# Mutational analysis of an antibody Fv designed against ribosomal protein uL24

The target was large ribosomal subunit protein uL24 from Bacillus subtilis.

Target sequence: MHVKKGDKVMVISGKDKGKQGTILAAFPKKDRVLVEGVNMVKKHSKPTQANPQGGISNQEAPIHVSNVMPLDPKTGEVTRVGYKVEDGKKVRVAKKSGQVLDK

Starting Fv, numbered sequentially along each chain: VH: QVQLVQSGAEVKKPGASVKVSCKASGYTLTINVIHWVRQAPGQGLEWMGRISTFYDQTKYAPRLQDRVTMTRDTSTSTVYMELSSLRSEDTAVYYCARLGTFKLLPELAKAYWGQGTTVTVSS VL: DVVMTQSPLSLPVTLGQPASISCKSSQSLVNSEGDTYLNWFQQRPGQSPRRLIYKVSNRDSGVPDRFSGSGSGTDFTLKISRVEAEDVGVYYCMQMSLDPDTFGQGTRLEIK

Structure prediction before any mutation:
């Protein structure tokens, strides 16, 4: 999986194409991610002791990881991920600008 | 309609600091790259640095690196540029700008400039 | 640092005639993905800068089609096919391909 929790991404296909957000969770076994503000659905909550009124809330639903690409911190464009060694550690970089993505 | 609105003009003495704000309106800037550019009277444009508000990453011009700090407040869609140890040669108009280049999404291929903030450093 | 050198620095032009501004970089501006982040800006008297061209040749929205950009590698050109009175101002090239980002020194366009 080319992305991980905390990554800044753009949706590059599907109904939410062009939306940008942070990955809230990654599901590697299903090749899916939750992206903040993307693929919003309504969830009907039943009344409970803690929330006796229940209600309707909006929440993210998973999307396939192929629908997202990381954002380049210099250009703000979508980028492929490269790697370099920095201070003895392998870090992810934006291929277009060489800017570090891990931090 | 995206606008970048900067804080007002400032008059400072040498050795002081100035902090200029740049507030985005019309759309959120939580994922934007904002540049700071200054222009001394009668001179050309000088790039000071950039802040990636999404990554909270900065890059500064080497000549200013020890005196400039750029920060952001995503809750107010505002970025800040602070320049310390002011000198008379820091007298300039300071601009913030969003210089989008992503052609495949036209909204992301637009450029916006703040109105400029005049900072005068004099004894 | 990449030095951006513009020529001419002063460009008097007769209304309705073409104008051409050169911008040369001290290093190639092509990145590993084949993109070249070379921009052109116009600054009219008393105003904030306005971007005309991004990525060498892409005209910003609302910029008249008499403005065009071209070039590659280290050599870039902004052309105005027919100069109008409103084109008076200073023109800057800027590279965003290599850190730190750098501007050319500017070209003042005047109507003679």
């Amino acid at each position: 999986m080319h992305v991980k929790k905390g990554d800044k991404v753009m949706v590059i296909s599907g109904k939410d194409k062009g939306k940008q957000g942070t990955i809230l969770a990654a599901f590697p076994k299903k090749d899916r991610v939750l992206v903040e503000g993307v693929n919003m659905v309504k969830k009907h909550s039943k009344p409970t002791q803690a929330n006796p009124q229940g209600g309707i809330s909006n929440q993210e639903a998973p999307i396939h990881v192929s629908n997202v690409m990381p954002l380049d911190p210099k250009t703000g464009e979508v980028t492929r991920v490269g790697y370099k060694v920095e201070d003895g550690k392998k870090v992810r970089v934006a291929k277009k600008s060489g800017q570090v993505l891990d931090k | 309609q995206v606008q970048l609105v900067q804080s007002g003009a400032e008059v400072k003495k040498p050795g002081a600091s100035v902090k200029v704000s740049c507030k985005a309106s019309g759309y959120t800037l939580t994922i934007n790259v904002i540049h700071w550019v200054r222009q001394a009277p009668g001179q050309g444009l000088e790039w000071m640095g950039r802040i990636s508000t999404f990554y909270d990453q900065t890059k500064y011009a080497p000549r200013l690196q020890d005196r400039v700090t750029m920060t952001r407040d995503t809750s107010t869609s505002t970025v800040y540029m602070e320049l310390s140890s002011l000198r008379s040669e820091d007298t300039a108009v300071y601009y913030c700008a969003r210089l989008g280049t992503f052609k495949l999404l036209p909204e992301l291929a637009k450029a916006y400039w703040g109105q400029g903030t005049t900072v005068t450093v004099s004894s | 640092d990449v030095v951006m050198t513009q020529s001419p620095l002063s460009l008097p032009v007769t209304l309705g005639q073409p104008a051409s501004i050169s911008c040369k970089s001290s290093q190639s501006l092509v990145n590993s993905e084949g993109d070249t982040y070379l921009n052109w800006f116009q600054q009219r008297p008393g105003q904030s800068p306005r971007r005309l061209i991004y990525k060498v040749s892409n005209r910003d929205s609302g910029v008249p089609d008499r403005f065009s950009g071209s070039g590659s590698g280290t050599d870039f050109t902004l052309k105005i096919s027919r100069v109008e009175a409103e084109d008076v101002g200073v023109y800057y090239c800027m590279q965003m391909s290599l850190d730190p980002d750098t501007f050319g020194q500017g070209t003042r366009l005047e109507i003679k």

All structures and effects on binding described here were computed from a model's assessment of the interface, and none was measured.

## 1. VH R50->Q

In the starting design, the first baseline, VH R50 of CDR-H2 hydrogen-bonded to target Q99 and lay against target K74 despite their shared positive charge. Glutamine was predicted to impair binding. It bonded to the target K74 backbone, but the Q99 bond disappeared, as did neighboring packing against target P73. These losses probably outweighed the relief of charge repulsion.

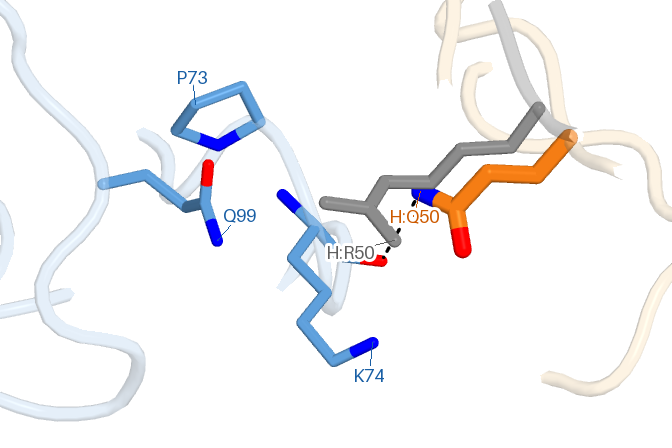
VH R50->Q, with the old side chain in gray, the new one in orange, and target P73, K74 and Q99 in blue. Throughout, dashed lines are the polar contacts of just the one model drawn; the discussion ignores those that don't recur across predictions.

## 2. VH S52->N

VH S52, also in CDR-H2, rested against target P73. The calculation favored asparagine, and this variant became the baseline. VH N52 formed a hydrogen bond to the backbone of target P73, although VH Y55 lost its bond to target K8. The longer side chain likely brought a donor within reach of the loop's carbonyl oxygen.

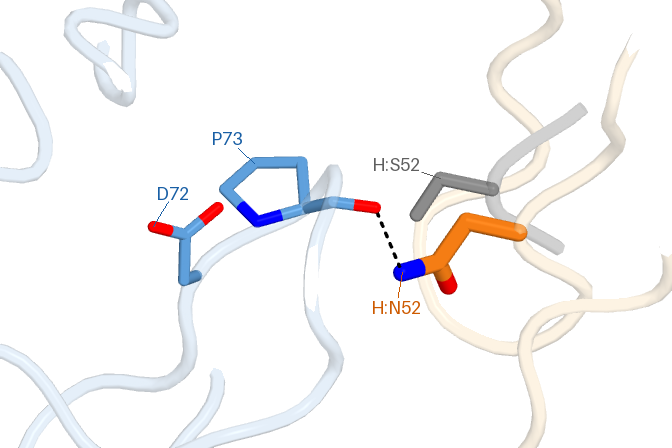
VH S52->N beside target D72 and P73.

## 3. VH Y55->W

VH Y55 in CDR-H2 contacted target K8, L71 and P73 and hydrogen-bonded to the L71 backbone. Tryptophan was computed to be slightly unfavorable. It preserved the packing but bonded to the backbone of target L101 instead, while VH F54 lost contact with target Q20. The larger ring apparently fitted at a small cost to its surroundings.

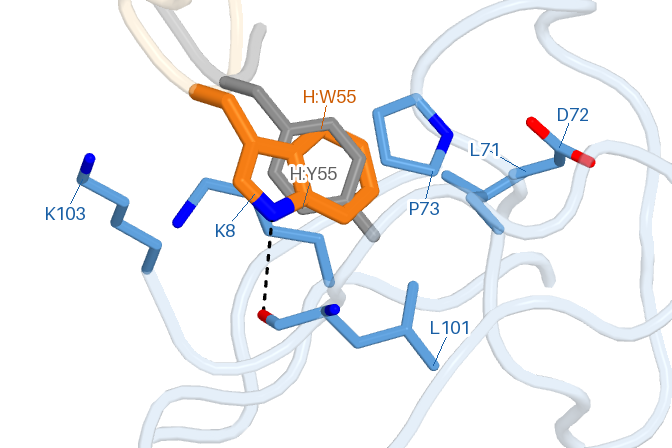
VH Y55->W among target K8, L71, P73 and L101.

## 4. VH Y55->I

Isoleucine replaced the same tyrosine, which spanned target K8, L71 and P73. This mutation was disfavored by the calculation. VH I55 still touched target K8 and P73 but neither contacted nor bonded to L71. A short, branched side chain without a hydroxyl probably could not reach that strand.

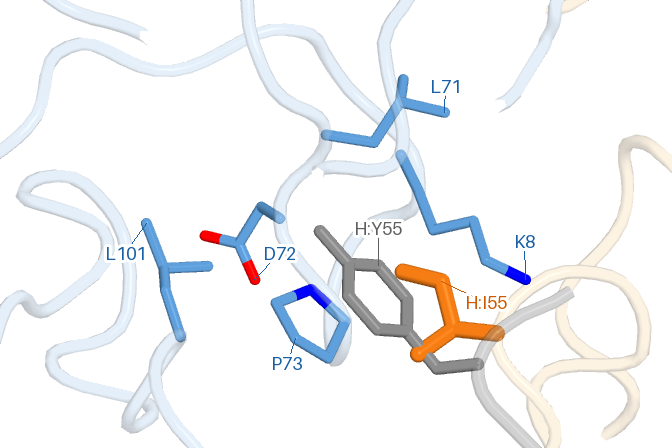
VH Y55->I with target K8, L71 and P73.

## 5. VH N52->S/VL S97->T

VH N52 bonded to the target P73 backbone, whereas VL S97 in CDR-L3 only grazed target K74. Together, the mutations were predicted to impair binding. The restored serine touched target P73 without the hydrogen bond, and VL T97 remained marginal. The result agreed with the preference for asparagine in variant 2, although the threonine may also have contributed.

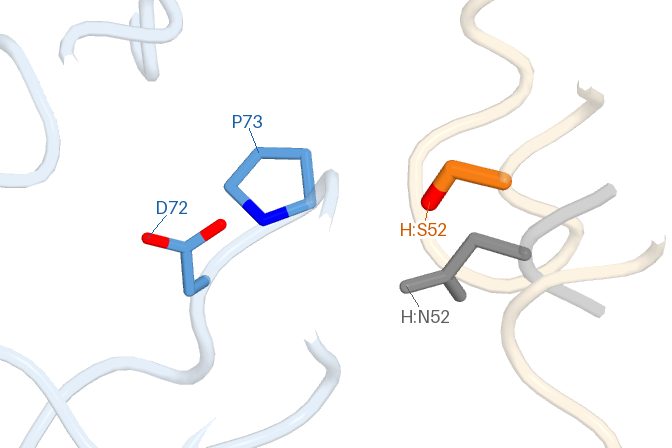
VH N52->S next to target D72 and P73.

## 6. VH L108->W/VL S32->Q

VH L108 in CDR-H3 lay against target M10, and VL S32 in CDR-L1 bonded to the target K95 backbone. The pair was computed to be unfavorable. Tryptophan retained target M10, reached Q20 and bonded to the G18 backbone, but VH F54 lost its own Q20 contact. VL Q32 made no bond to target K95. Either loss could have offset the added contacts.

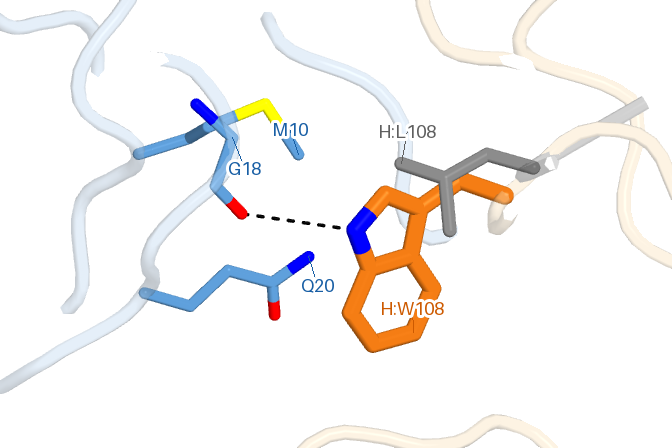
VH L108->W with target M10, G18 and Q20.

## 7. VH Y55->V/VH T101->Y

VH Y55 covered target K8, L71 and P73, while VH T101 in CDR-H3 hydrogen-bonded to target E77. Predicted binding was essentially unchanged, and the baseline was kept. Valine lost target L71, as isoleucine had, and VH Y101 traded the hydrogen bond for packing against target T75 and E77. That packing, or new hydrogen bonds from VH R50 and Q57, may have compensated for the missing CDR-H2 ring.

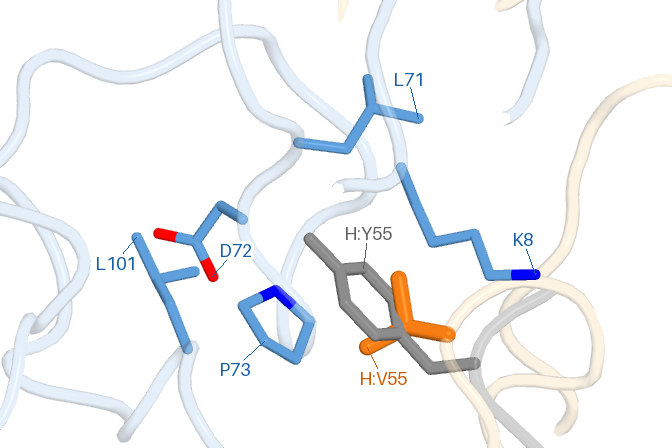
VH Y55->V near target K8, L71 and P73.

## 8. VL Y37->H

VL Y37 in CDR-L1 sat against target T75 and E77 and hydrogen-bonded to the latter. The calculation disfavored histidine. It only brushed target T75, and VH T101 and F102 also lost their interactions with target E77. The smaller ring seemed to support this loop poorly, despite a new salt bridge from VH R98 to target E77.

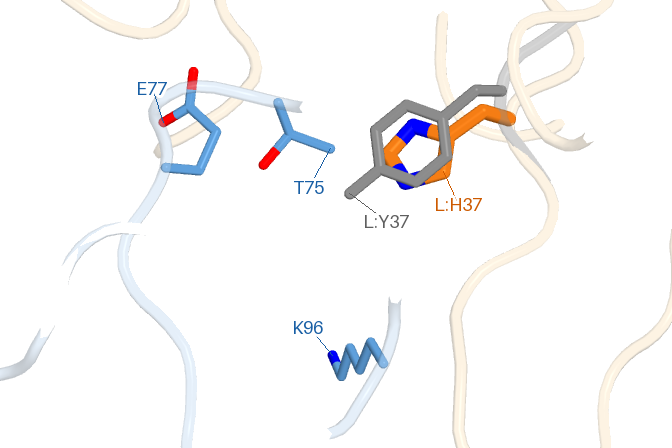
VL Y37->H with target T75, E77 and K96.

## 9. VL Y37->R/VL L98->E

VL Y37 engaged target T75 and E77, while VL L98 in CDR-L3 had minimal contact with target K74. This variant was predicted to improve binding slightly, and both mutations entered the baseline. Arginine kept the contact with target T75, and glutamate stayed peripheral. Target K74 gained a bond to the VL S97 backbone but lost its salt bridge to VL D101. Better charge matching near target E77 and K74 was plausible, but neither mutation could be credited alone.

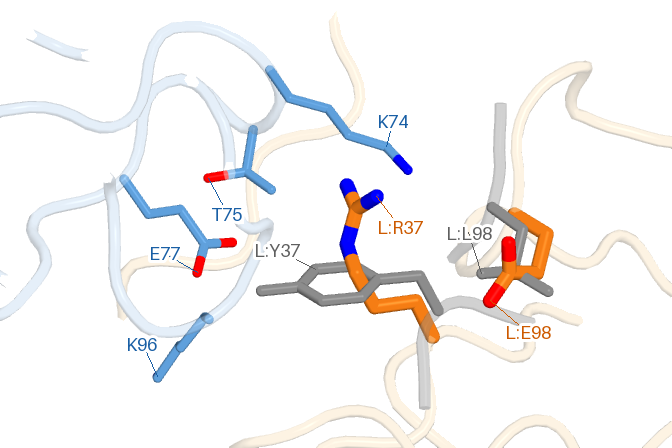
VL Y37->R/VL L98->E with target K74, T75, E77 and K96.

## 10. VL K55->H

VL K55 in CDR-L2 formed a salt bridge with target E77 but also lay near the positively charged target K96. Histidine was computed to be about neutral and was not adopted. It made no persistent contact with the target, so the loss of an attraction and of a repulsion may have roughly canceled.

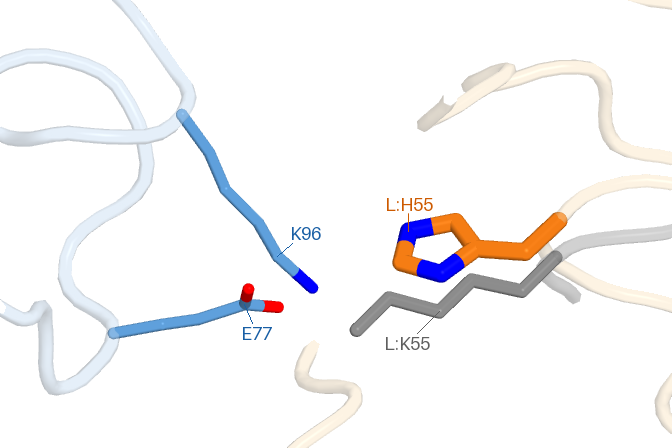
VL K55->H alongside target E77 and K96.

## 11. VL R37->Y

VL R37, which touched target T75, reverted to tyrosine while VL E98 remained. The calculation showed no clear preference, so arginine stayed. Tyrosine recovered its packing and hydrogen bond with target E77, while the bond between VL S97 and target K74 disappeared. Both long side chains appeared to suit this site, which argued against arginine alone explaining the small gain in variant 9.

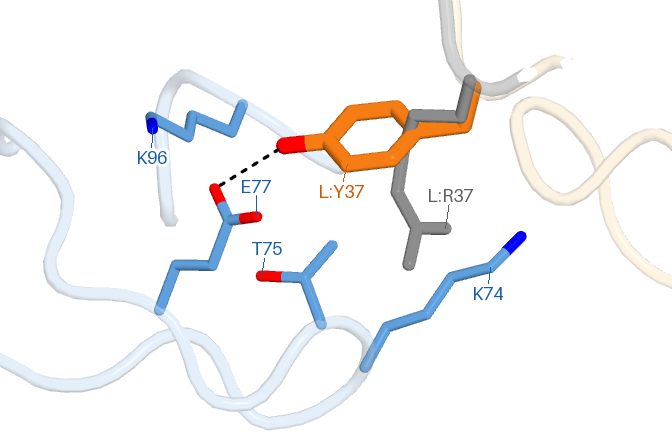
VL R37->Y with target K74, T75, E77 and K96.

## 12. VH F54->L

The ring of VH F54 in CDR-H2 lay across target K8, Q20, G21 and L71, all in strands. Leucine was predicted to impair binding. It kept target K8 and Q20 but lost G21 and L71. A broad, flat ring probably covered the surface over the glycine better than a branched aliphatic group could.

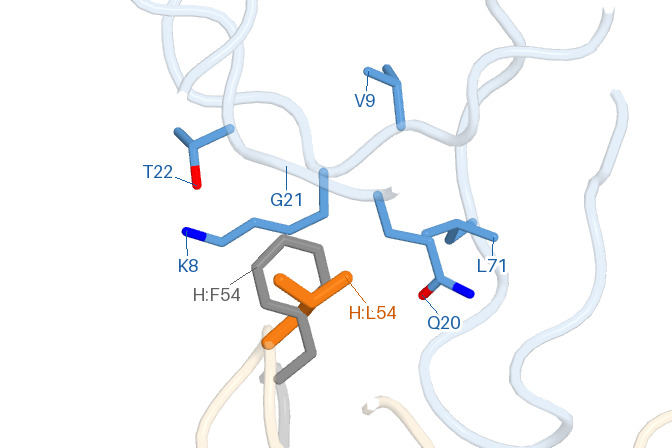
VH F54->L among target K8, Q20, G21 and L71.

## 13. VL N31->D

In the baseline, VL N31 of CDR-L1 made only glancing contact with target K96. Aspartate was computed to be unfavorable. It formed no salt bridge with that lysine, which lost its packing with VL D35 and now lay near the like-charged VL R37. The added acid may have unsettled the local arrangement without gaining a partner.

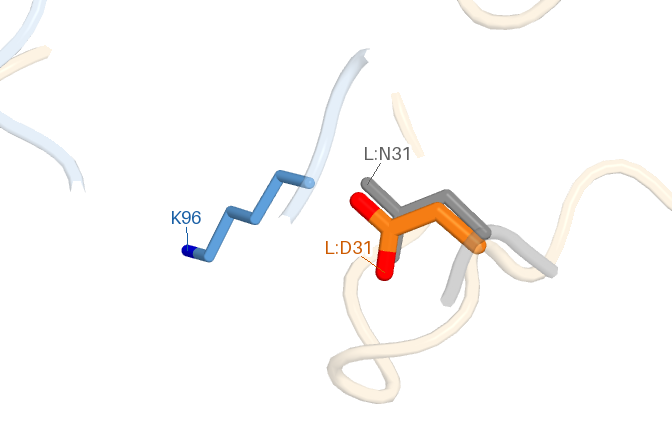
VL N31->D beside target K96.

## 14. VH V33->I

VH V33 in CDR-H1 skimmed the target loop from P73 to G76. Isoleucine left predicted binding about the same and was not retained. It settled against target T75, and VH I31 gained contacts, but VH N32 lost its hydrogen bond to target Q20. The extra bulk seemed to redistribute contacts without net benefit.

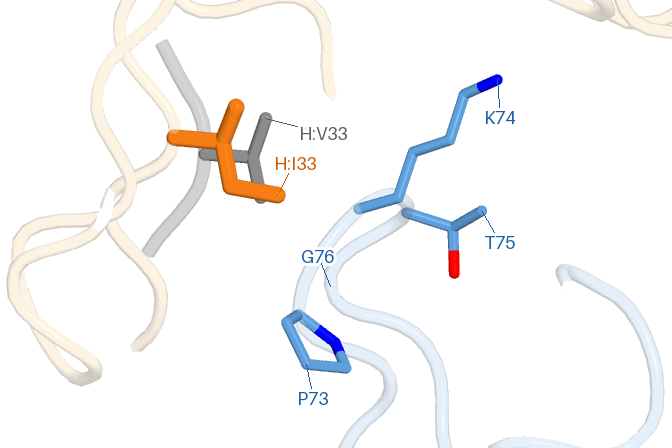
VH V33->I with target P73, K74, T75 and G76.

## 15. VH V33->Q/VH N52->Q

VH V33 lay at the fringe of the target P73–G76 loop, and VH N52 bonded to its backbone at P73. The double mutation was strongly disfavored by the calculation. VH Q52 kept that bond, and VH Q33 bonded to the target K74 backbone and touched G76. However, VH R50 lost target K74, and VH N32 lost its bond to target Q20. Two longer side chains may have crowded the loop, but the contacts did not explain so large a penalty.

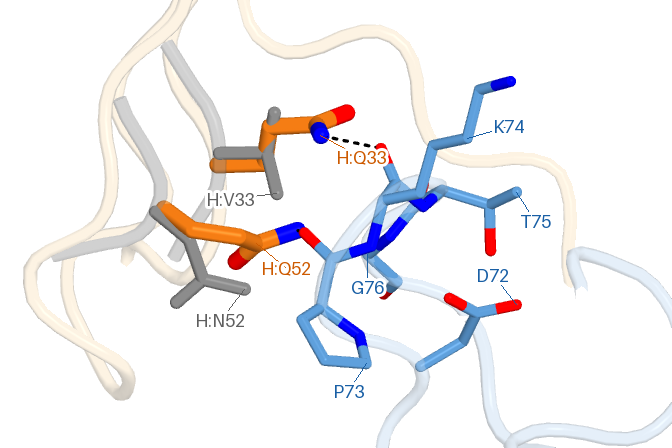
VH V33->Q/VH N52->Q along target residues D72 to G76.

## 16. VL N31->Y

Tyrosine replaced VL N31, which scarcely reached target K96. The computed effect was negligible, and the baseline stood. The ring made only faint contact with target K74 and K96, while VL E33 and D35 lost their packing against the latter. The added aromatic surface apparently found little to rest on.

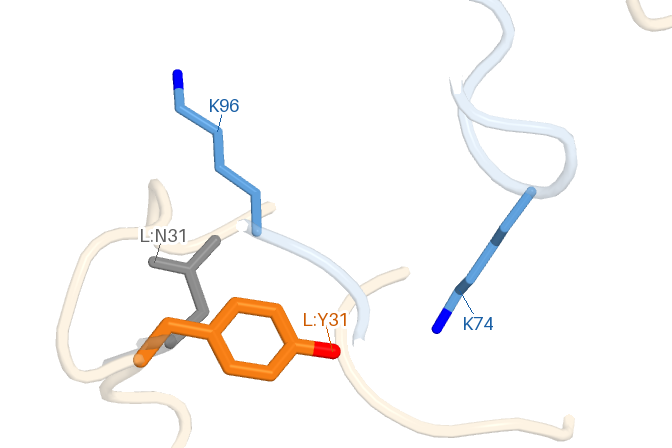
VL N31->Y near target K74 and K96.

## 17. VH F102->Q

VH F102 in CDR-H3 made hydrophobic contacts with target M10 and V78. Glutamine was predicted to improve binding and was carried into the baseline. It touched target E77 and V78 only lightly, but VH L104 now lay against target M10, I12 and K17. The benefit was probably indirect, with removal of the ring letting the nearby leucine settle onto this largely nonpolar patch.

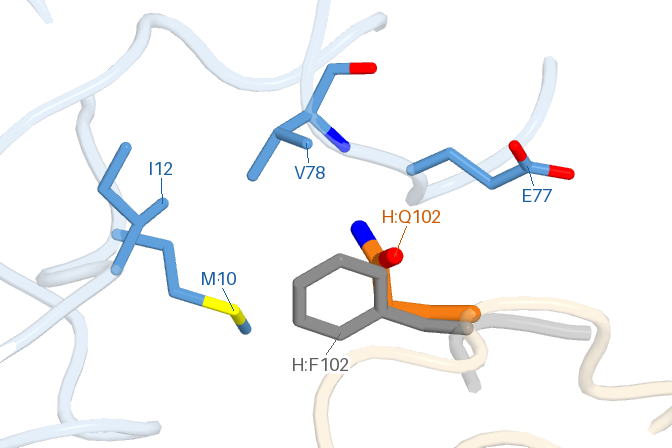
VH F102->Q with target M10, I12, E77 and V78.

## 18. VH T30->H

VH T30 in CDR-H1 rested against target Q20. Histidine was neither favored nor disfavored by the calculation, so threonine was kept. The contact with target Q20 persisted, suggesting that it did not require a particular side chain. Changes elsewhere, including new bonds from the CDR-H3 backbone to target E77, brought no net predicted gain.

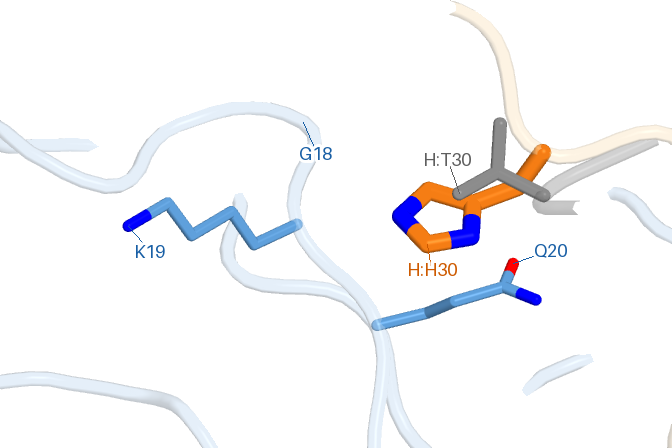
VH T30->H beside target G18, K19 and Q20.

## 19. VH N52->D

VH N52 both touched target P73 and hydrogen-bonded to its backbone. Aspartate was computed to be unfavorable. It kept the contact but lost the bond, and VH F54 lost target Q20 and G21. Aspartate resembles asparagine in shape, but its charged side chain cannot donate to a carbonyl, making the missing donor a likely cause.

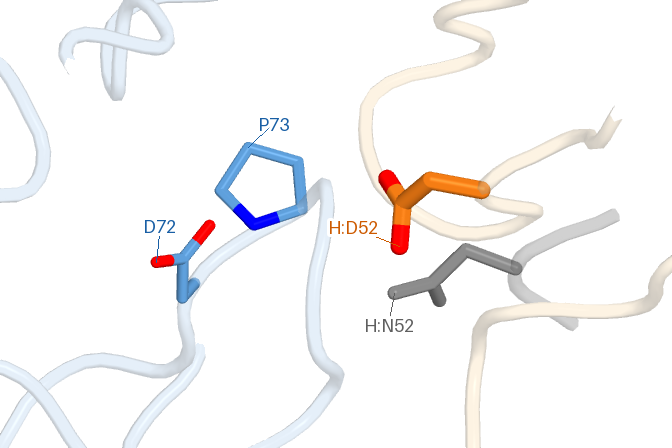
VH N52->D with target D72 and P73.

## Final design and target preferences

Variant 17 was the best design overall, carrying VH S52->N/VH F102->Q/VL Y37->R/VL L98->E. The calculation favored it by a large margin over the start, and its interface was predicted with confidence.

Final Fv: VH: QVQLVQSGAEVKKPGASVKVSCKASGYTLTINVIHWVRQAPGQGLEWMGRINTFYDQTKYAPRLQDRVTMTRDTSTSTVYMELSSLRSEDTAVYYCARLGTQKLLPELAKAYWGQGTTVTVSS VL: DVVMTQSPLSLPVTLGQPASISCKSSQSLVNSEGDTRLNWFQQRPGQSPRRLIYKVSNRDSGVPDRFSGSGSGTDFTLKISRVEAEDVGVYYCMQMSEDPDTFGQGTRLEIK

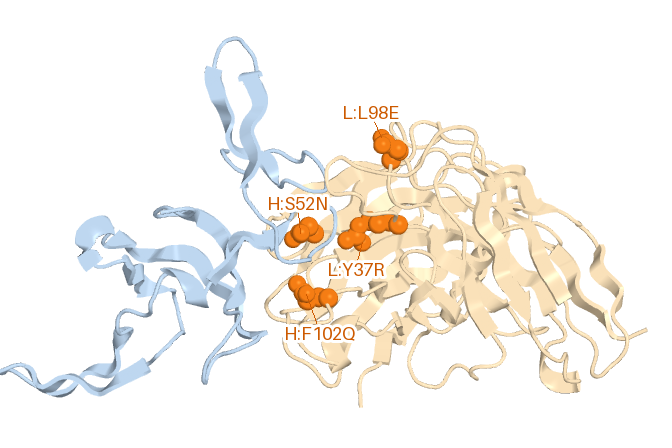
The final complex, with the target in pale blue, the Fv in pale orange and the side chains that differ from the start as orange spheres.

The predictions favored an interface anchored by CDR-H2. Phenylalanine at VH 54 covered the strands around target G21, tyrosine at VH 55 reached the target L71 backbone, and asparagine at VH 52 supplied a donor for the target P73 backbone. Arginine was preferred to glutamine at VH 50, even beside target K74. In CDR-H3, the favored arrangement placed leucines at VH 104, 105 and 108 over the patch formed by target M10, I12 and K17, with flexible glutamine preferred to phenylalanine at VH 102.

The target's charged loops were met by polar and oppositely charged partners. Target E77 paired with VH T101, VL K55 and, in the final model, VL R37, while target K74 paired with VL D99 and target R80 with VL E33. This region allowed some latitude: VL 37 accepted either arginine or tyrosine, and VL 55 tolerated histidine.

The predictions argued against aliphatic replacements on their own at VH 54 or 55, serine or aspartate at VH 52, histidine at VL 37, aspartate at VL 31 and, most strongly, paired glutamines at VH 33 and 52. Simply enlarging lightly engaged residues at VH 30, VH 33 or VL 31 offered no computed advantage.